# A nanobody against a cyanobacterial STAS domain-containing protein

The target is a STAS domain-containing protein from Cyanophyceae.

Target sequence: MNILLRPQRNLDIKGASLLQQKILNLMPIPEHSVWVIDLIEVNTIDHFGLTALVAIRKVARQHQCRLFLLNMKPSVRSMLEITELDLEFDEIDSLEYAFDAKIHLVLC

Starting nanobody, numbered sequentially along the chain: QVQLQESGGGLVQPGGSLRLSCAASGSTSSINSMGWYRQPPGKQREWVATIFSNGYLIYADSVKGRFAISRDNAKNTVYLQMNDLKPEDTAVYYCNADTPDRRSWGQGTQVTVSS

Every structure and effect described here comes from prediction, and no binding has been measured.

## Asn54→Arg + Pro100→Ser

The nanobody's Asn54, in CDR2, rests against target His32, and Pro100, in CDR3, against target Gln62. Changing both is predicted to be strongly deleterious. No reliable complex emerges, so either change could be responsible, and the starting sequence remains the working design.

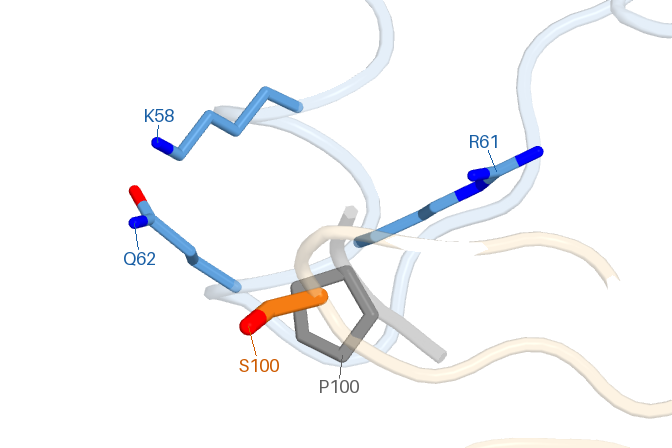
Pro100→Ser beside target Lys58, Arg61 and Gln62, with the old side chain gray, the new one orange and target residues blue. Here and below, any dashes link polar atoms that lie close in one sampled model; the discussion ignores those that don't recur across predictions.

## Phe52→Pro + Leu57→Phe

In CDR2, Phe52 lies against target Arg66, while Leu57 has no consistent partner. The pair is predicted to be neutral and is not kept. Proline still meets Arg66 and Phe57 finds no lasting contact, suggesting that an aromatic ring is optional at 52.

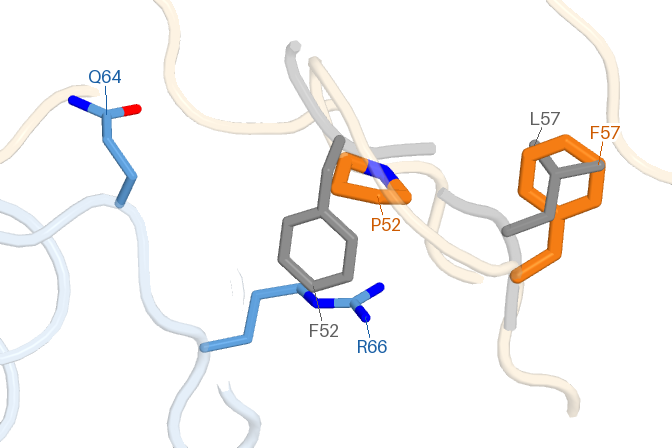
Phe52→Pro + Leu57→Phe near target Gln64 and Arg66.

## Ser33→Thr + Tyr56→Phe

Ser33 in CDR1 hydrogen-bonds to target Arg66, and Tyr56 in CDR2 makes no regular contact. The predicted effect is neutral, so the working design stands. Threonine keeps the hydroxyl and the bond, Phe56 grazes target His32, and the nanobody's Thr50 loses its own bond to Arg66 without evident cost.

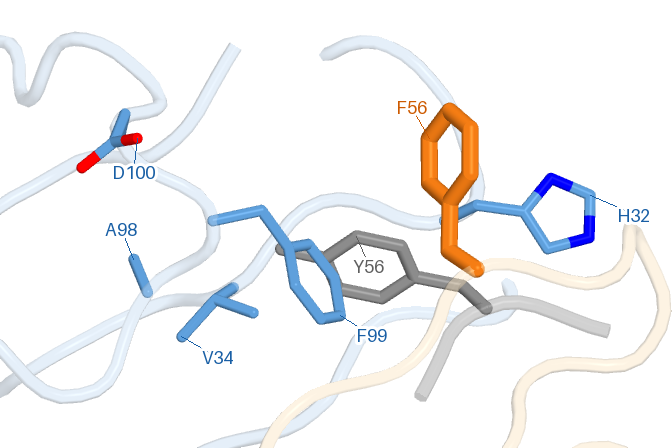
Tyr56→Phe with target His32, Val34, Ala98, Phe99 and Asp100.

## Phe52→Val

Here the ring lying against target Arg66 is replaced on its own. This is predicted to be neutral, and Phe52 stays. Valine still reaches Arg66, so a smaller nonpolar side chain seems sufficient in this setting. Thr50 again loses its bond, while Asn54 gains one to the backbone of target His32.

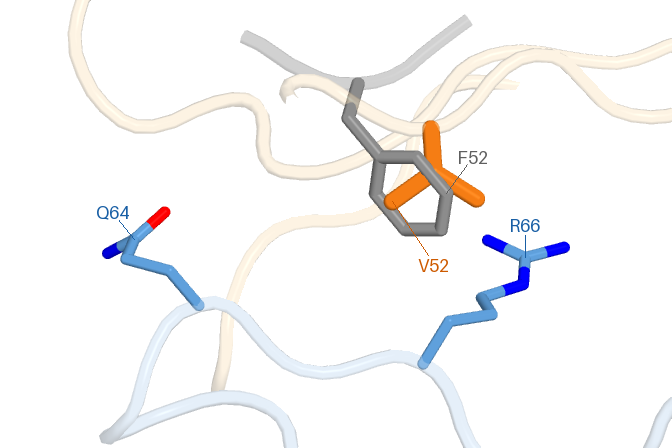
Phe52→Val beside target Gln64 and Arg66.

## Tyr56→Leu + Tyr59→Leu

Of these CDR2 tyrosines, Tyr56 has no stable partner and Tyr59 only brushes target Tyr97. The variant is predicted to be deleterious and is dropped. It cannot be placed on the target with confidence, which such sparse original contacts do not explain.

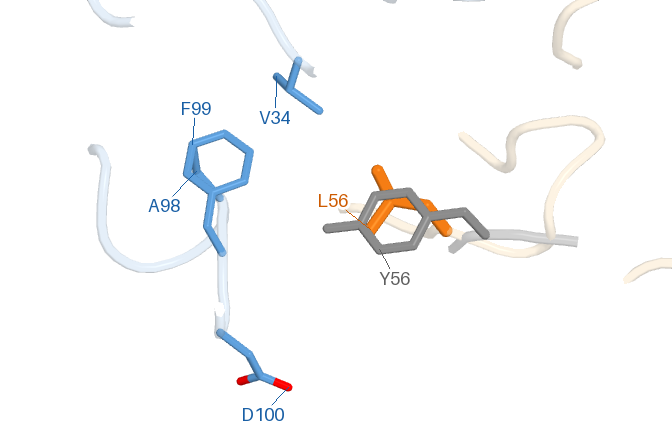
Tyr56→Leu with target Val34, Ala98, Phe99 and Asp100.

## Leu57→Lys + Tyr59→His

Leu57 is disengaged from the target, and Tyr59 lightly touches target Tyr97. These changes are predicted to be neutral and are left behind. Lys57 stays disengaged, and His59 skims target Tyr97 and Ala98, so both positions look peripheral. In CDR3, Asp98 loses its salt bridge to target Arg61, while Asp101 gains a backbone hydrogen bond to that arginine.

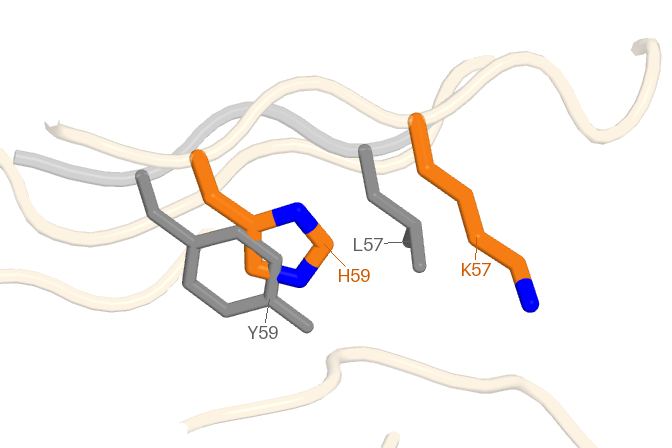
Leu57→Lys + Tyr59→His, with no target residue near enough to be drawn.

## Thr99→Ile

Thr99 in CDR3 makes a backbone hydrogen bond to target Arg61. Isoleucine is predicted to be neutral and is not adopted. The bond survives, probably because a main-chain interaction asks little of the side chain.

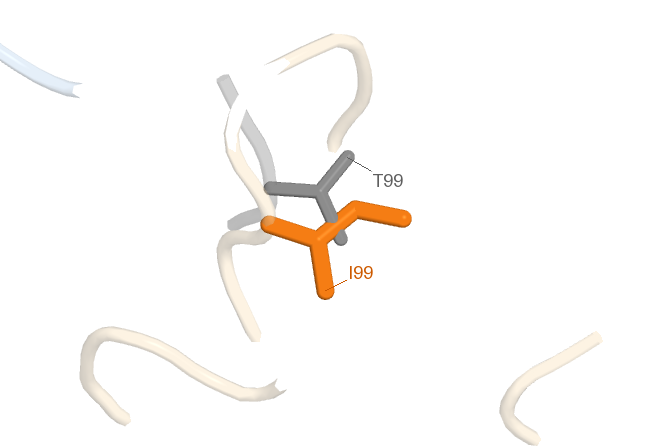
Thr99→Ile, with no target residue within drawing range.

## Asn32→Ser + Arg103→Leu

Asn32 in CDR1 grazes target Arg61, Gln64 and Cys65. Arg103 in CDR3 forms a salt bridge with target Asp90 and hydrogen-bonds to the backbone of target Leu87, although it sits near the target's positive Arg61 and Arg66.

Prediction makes this pair strongly deleterious, and it is discarded. No dependable binding mode remains. Leucine can make neither of Arg103's polar interactions, a plausible cause, though the change at 32 may contribute.

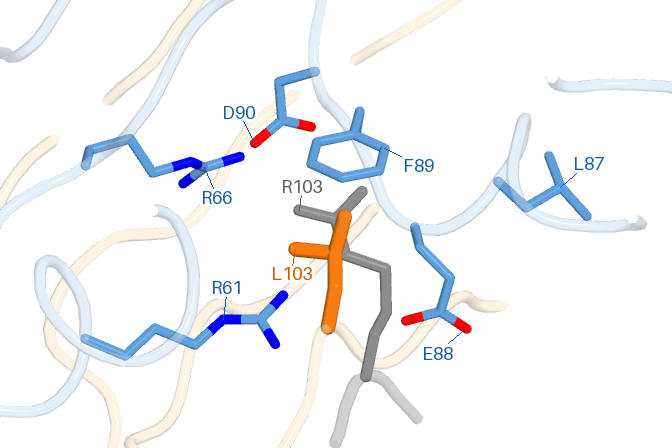
Arg103→Leu among target Arg61, Arg66, Leu87 and Asp90.

## Ser53→Thr + Asp98→Gly

Ser53 in CDR2 makes glancing contact with target Gln64, and Asp98 lies against target Arg61 in a salt bridge. The variant is predicted to be strongly deleterious and is set aside. Its placement is uncertain. Glycine removes an acid from a basic patch and may loosen CDR3, but its effect cannot be separated from that of Thr53.

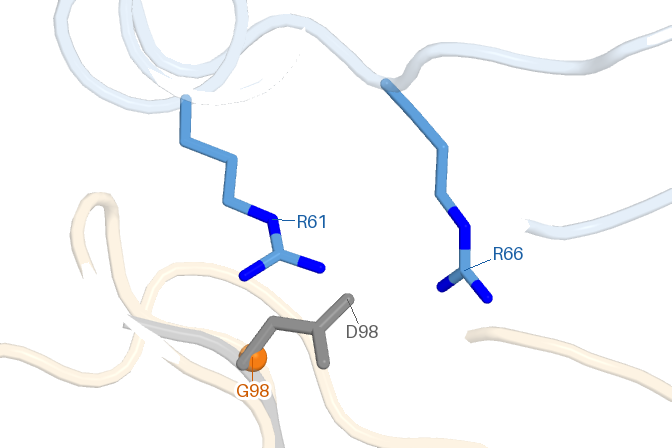
Asp98→Gly near target Arg61 and Arg66, with the variant laid onto the earlier design's pose.

## Asp98→Glu + Arg102→Ser

Both CDR3 residues meet target Arg61, Asp98 through its salt bridge and Arg102 only marginally. The pair is predicted to be beneficial and becomes the working design.

Glu98 keeps the bridge and also reaches target Arg66, and Ser102 makes a backbone hydrogen bond to Arg61, although the nanobody's Asp101 loses its bridge to target Lys58. A longer acid and less positive charge may both suit this basic surface, but neither change is tested alone.

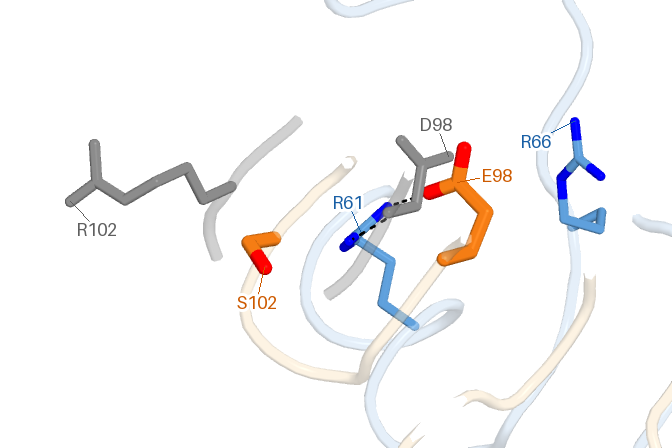
Asp98→Glu + Arg102→Ser beside target Arg61 and Arg66.

## Arg103→Glu

This change reverses the charge of the residue that links target Asp90 and the Leu87 backbone. It is predicted to be strongly deleterious, so Arg103 stays. The model finds no convincing complex. An acid might seem to suit the nearby target arginines, but it would probably repel Asp90 and cannot donate a hydrogen bond to a backbone carbonyl.

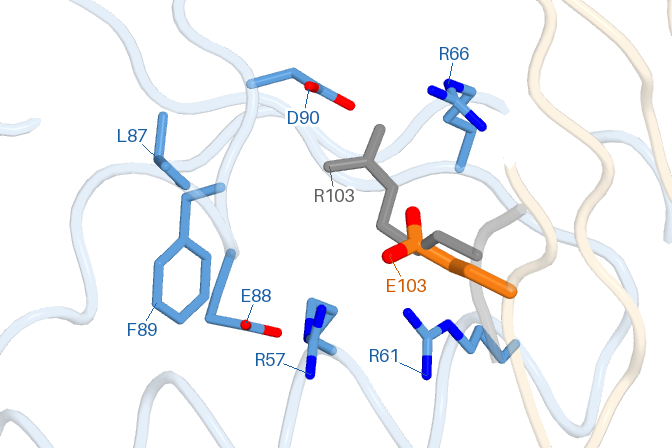
Arg103→Glu among target Arg57, Arg61, Arg66, Leu87 and Asp90.

## Pro100→Ile

In the working design, Pro100 only just reaches target Arg61. Isoleucine is predicted to be deleterious and is not retained. It contacts target Lys58 and Gln62 and makes a backbone hydrogen bond to Arg61, but the framework suffers: Gln44 loses its bond to target Glu81, and Trp47 its contact with target Ile92. The bulkier side chain may shift the whole nanobody.

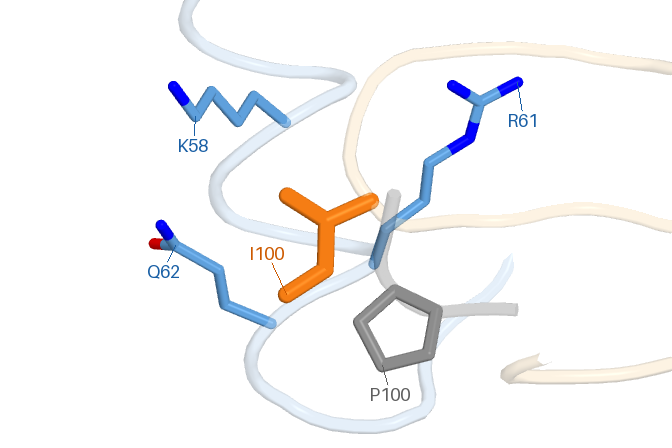
Pro100→Ile beside target Lys58, Arg61 and Gln62.

## Thr99→Arg + Pro100→Ala

Thr99 hydrogen-bonds through its backbone to target Arg61, which Pro100 merely brushes. Together the changes are predicted to be beneficial, and both join the working design.

Arg99 preserves the backbone bond and Ala100 adds its own. Replacing proline frees a backbone amide and relaxes the loop, and alanine may do so without isoleucine's bulk. Arg99 shows no side-chain partner, but a contribution from it cannot be excluded.

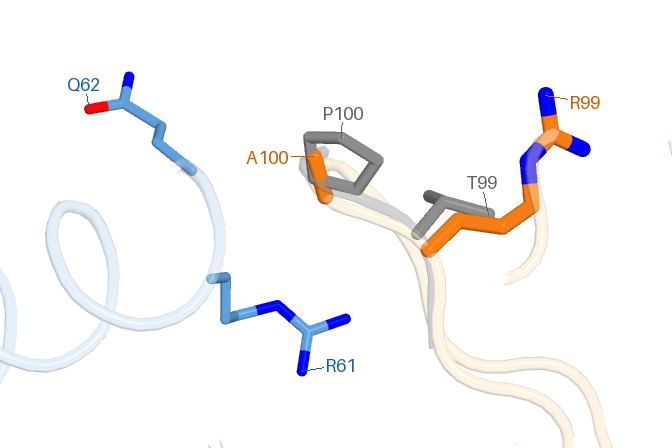
Thr99→Arg + Pro100→Ala near target Arg61 and Gln62.

## Phe52→Leu + Asn54→Asp

Phe52 now nestles against target His32, Val34 and Arg66, while Asn54 touches and hydrogen-bonds to His32. The predicted result is strongly deleterious, and neither change is kept. No trustworthy pose is found. Since 52 tolerated valine and proline earlier, suspicion falls on the new charge at 54, although Phe52 has more partners than it did then.

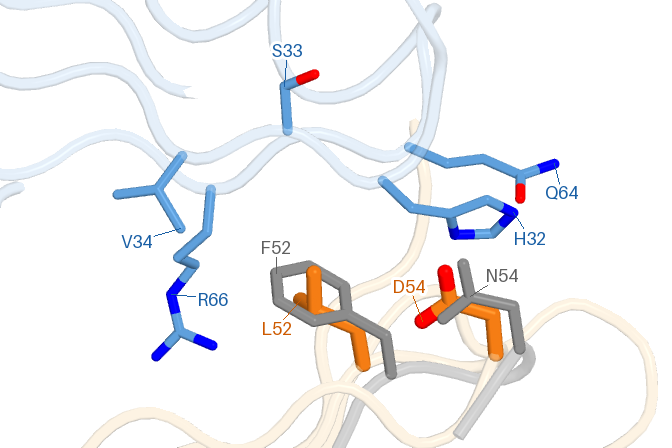
Phe52→Leu + Asn54→Asp with target His32, Val34, Gln64 and Arg66.

## Asn32→Val + Ser53→Lys

The nanobody's Asn32 now hydrogen-bonds to the backbone of target Arg61 and leans on target Gln64. Ser53 bonds to target His32. This variant is predicted to be strongly deleterious, leaving the working design unchanged. Its binding mode is unresolved. Valine cannot hydrogen-bond through its side chain and lysine is far longer than serine, so either could disturb this polar patch.

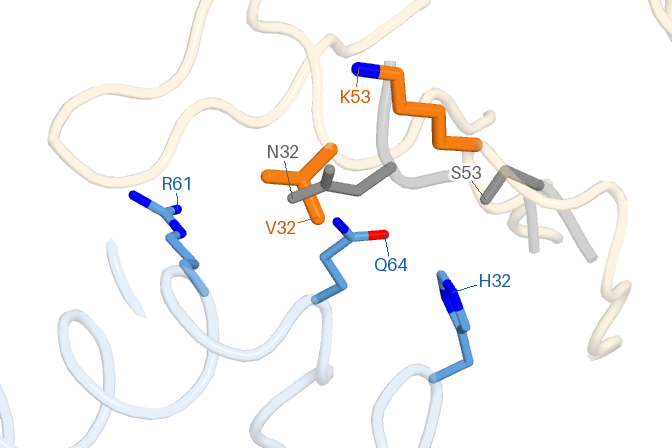
Asn32→Val + Ser53→Lys near target His32, Arg61 and Gln64.

## Tyr56→Arg

Tyr56 at this stage hydrogen-bonds to target Asn2. Arginine is predicted to be strongly beneficial and is carried forward.

It keeps that bond and adds others to the backbones of target Met1 and His32, while the nanobody's Ser53 gains a bond to target Gln64. The long side chain and its guanidinium donors probably let it join the target's N-terminus to the neighboring loop, which neither phenylalanine nor leucine could do.

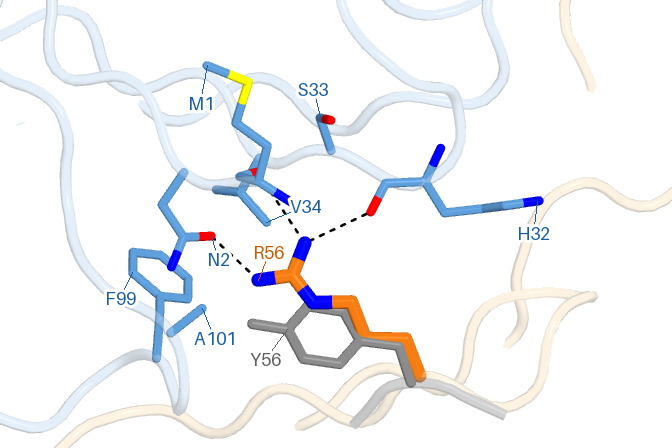
Tyr56→Arg with target Met1, Asn2, His32 and Val34.

## Ala100→Leu + Arg103→Leu

Ala100 makes a backbone hydrogen bond to target Arg61, and Arg103 still holds target Asp90 and the Leu87 backbone. The leucines are predicted to be strongly deleterious and are dropped. The complex is no longer modelled reliably. Both changes echo earlier setbacks, adding bulk at 100 and removing the arginine at 103, so both may contribute.

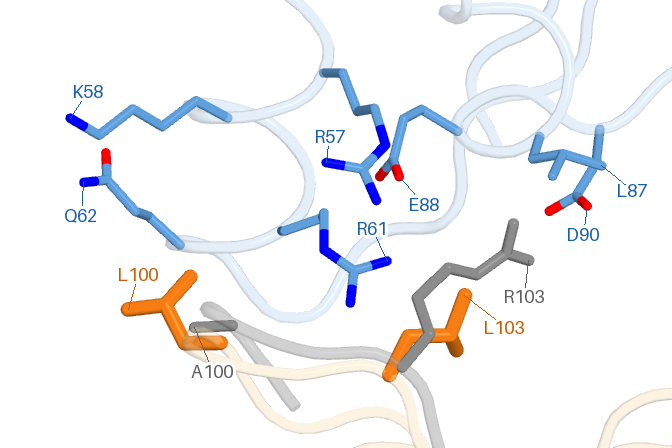
Ala100→Leu + Arg103→Leu near target Arg61, Gln62, Leu87 and Asp90, with the variant laid onto the earlier design's pose.

## Thr50→Ile

Thr50 in CDR2 hydrogen-bonds to target Arg66. The change is predicted to be deleterious, so threonine stays.

Ile50 simply rests against Arg66, which now bonds to the nanobody's Ser33 and Asn96, and Arg99 and Ala100 lose their backbone bonds to target Arg61. Earlier variants lost the Thr50 bond harmlessly, so the likelier cause is a larger side chain unsettling the CDR3 contacts.

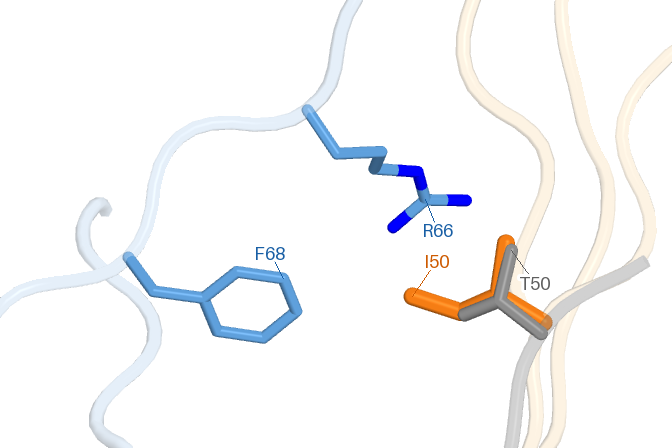
Thr50→Ile beside target Arg66 and Phe68.

## The final design

The best design carries Tyr56→Arg + Asp98→Glu + Thr99→Arg + Pro100→Ala + Arg102→Ser. Together these are predicted to be strongly beneficial relative to the start, and the interface is modelled with confidence.

Final sequence: QVQLQESGGGLVQPGGSLRLSCAASGSTSSINSMGWYRQPPGKQREWVATIFSNGRLIYADSVKGRFAISRDNAKNTVYLQMNDLKPEDTAVYYCNAERADSRSWGQGTQVTVSS

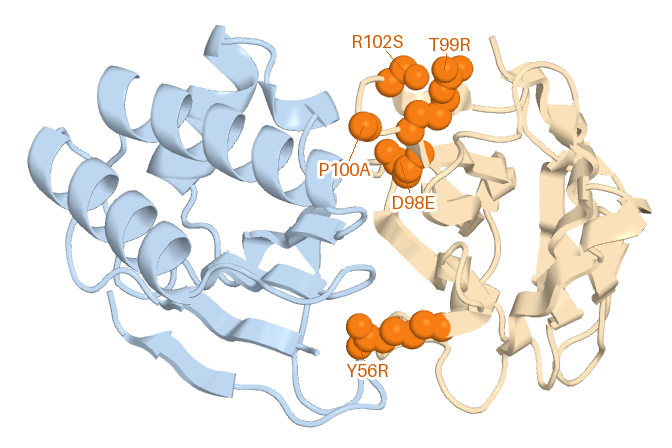
The final complex, with the target pale blue, the nanobody pale orange and the side chains that differ from the start as orange spheres.

## What this target wants from a binder

The predictions favor a CDR3 that engages target Arg61 through an acid at 98 and the backbone at 99, 100 and 102. Small residues at 100 and 102 fit this arrangement, while 99 accepts varied side chains. Single changes give the clearest support to two arginines: Arg103, facing target Asp90 and the Leu87 backbone, and Arg56, reaching target Met1, Asn2 and His32.

Around target His32, Gln64 and Arg66, the favored design keeps the small polar Asn32, Thr50, Ser53 and Asn54, with a nonpolar residue at 52. The evidence at 32, 53 and 54 comes only from paired changes. The nanobody's Trp47 and Ile58 cover the hydrophobic patch of target Val34, Phe68 and Ile92, and its Tyr37, Gln44, Asp61 and Lys64 add polar contacts, though none of these was varied.

The predictions disfavor replacing Arg103, even with an acid that seems to match the nearby basic surface, and placing bulky hydrophobic residues at 50 or 100, where a new local contact comes with losses elsewhere in the interface.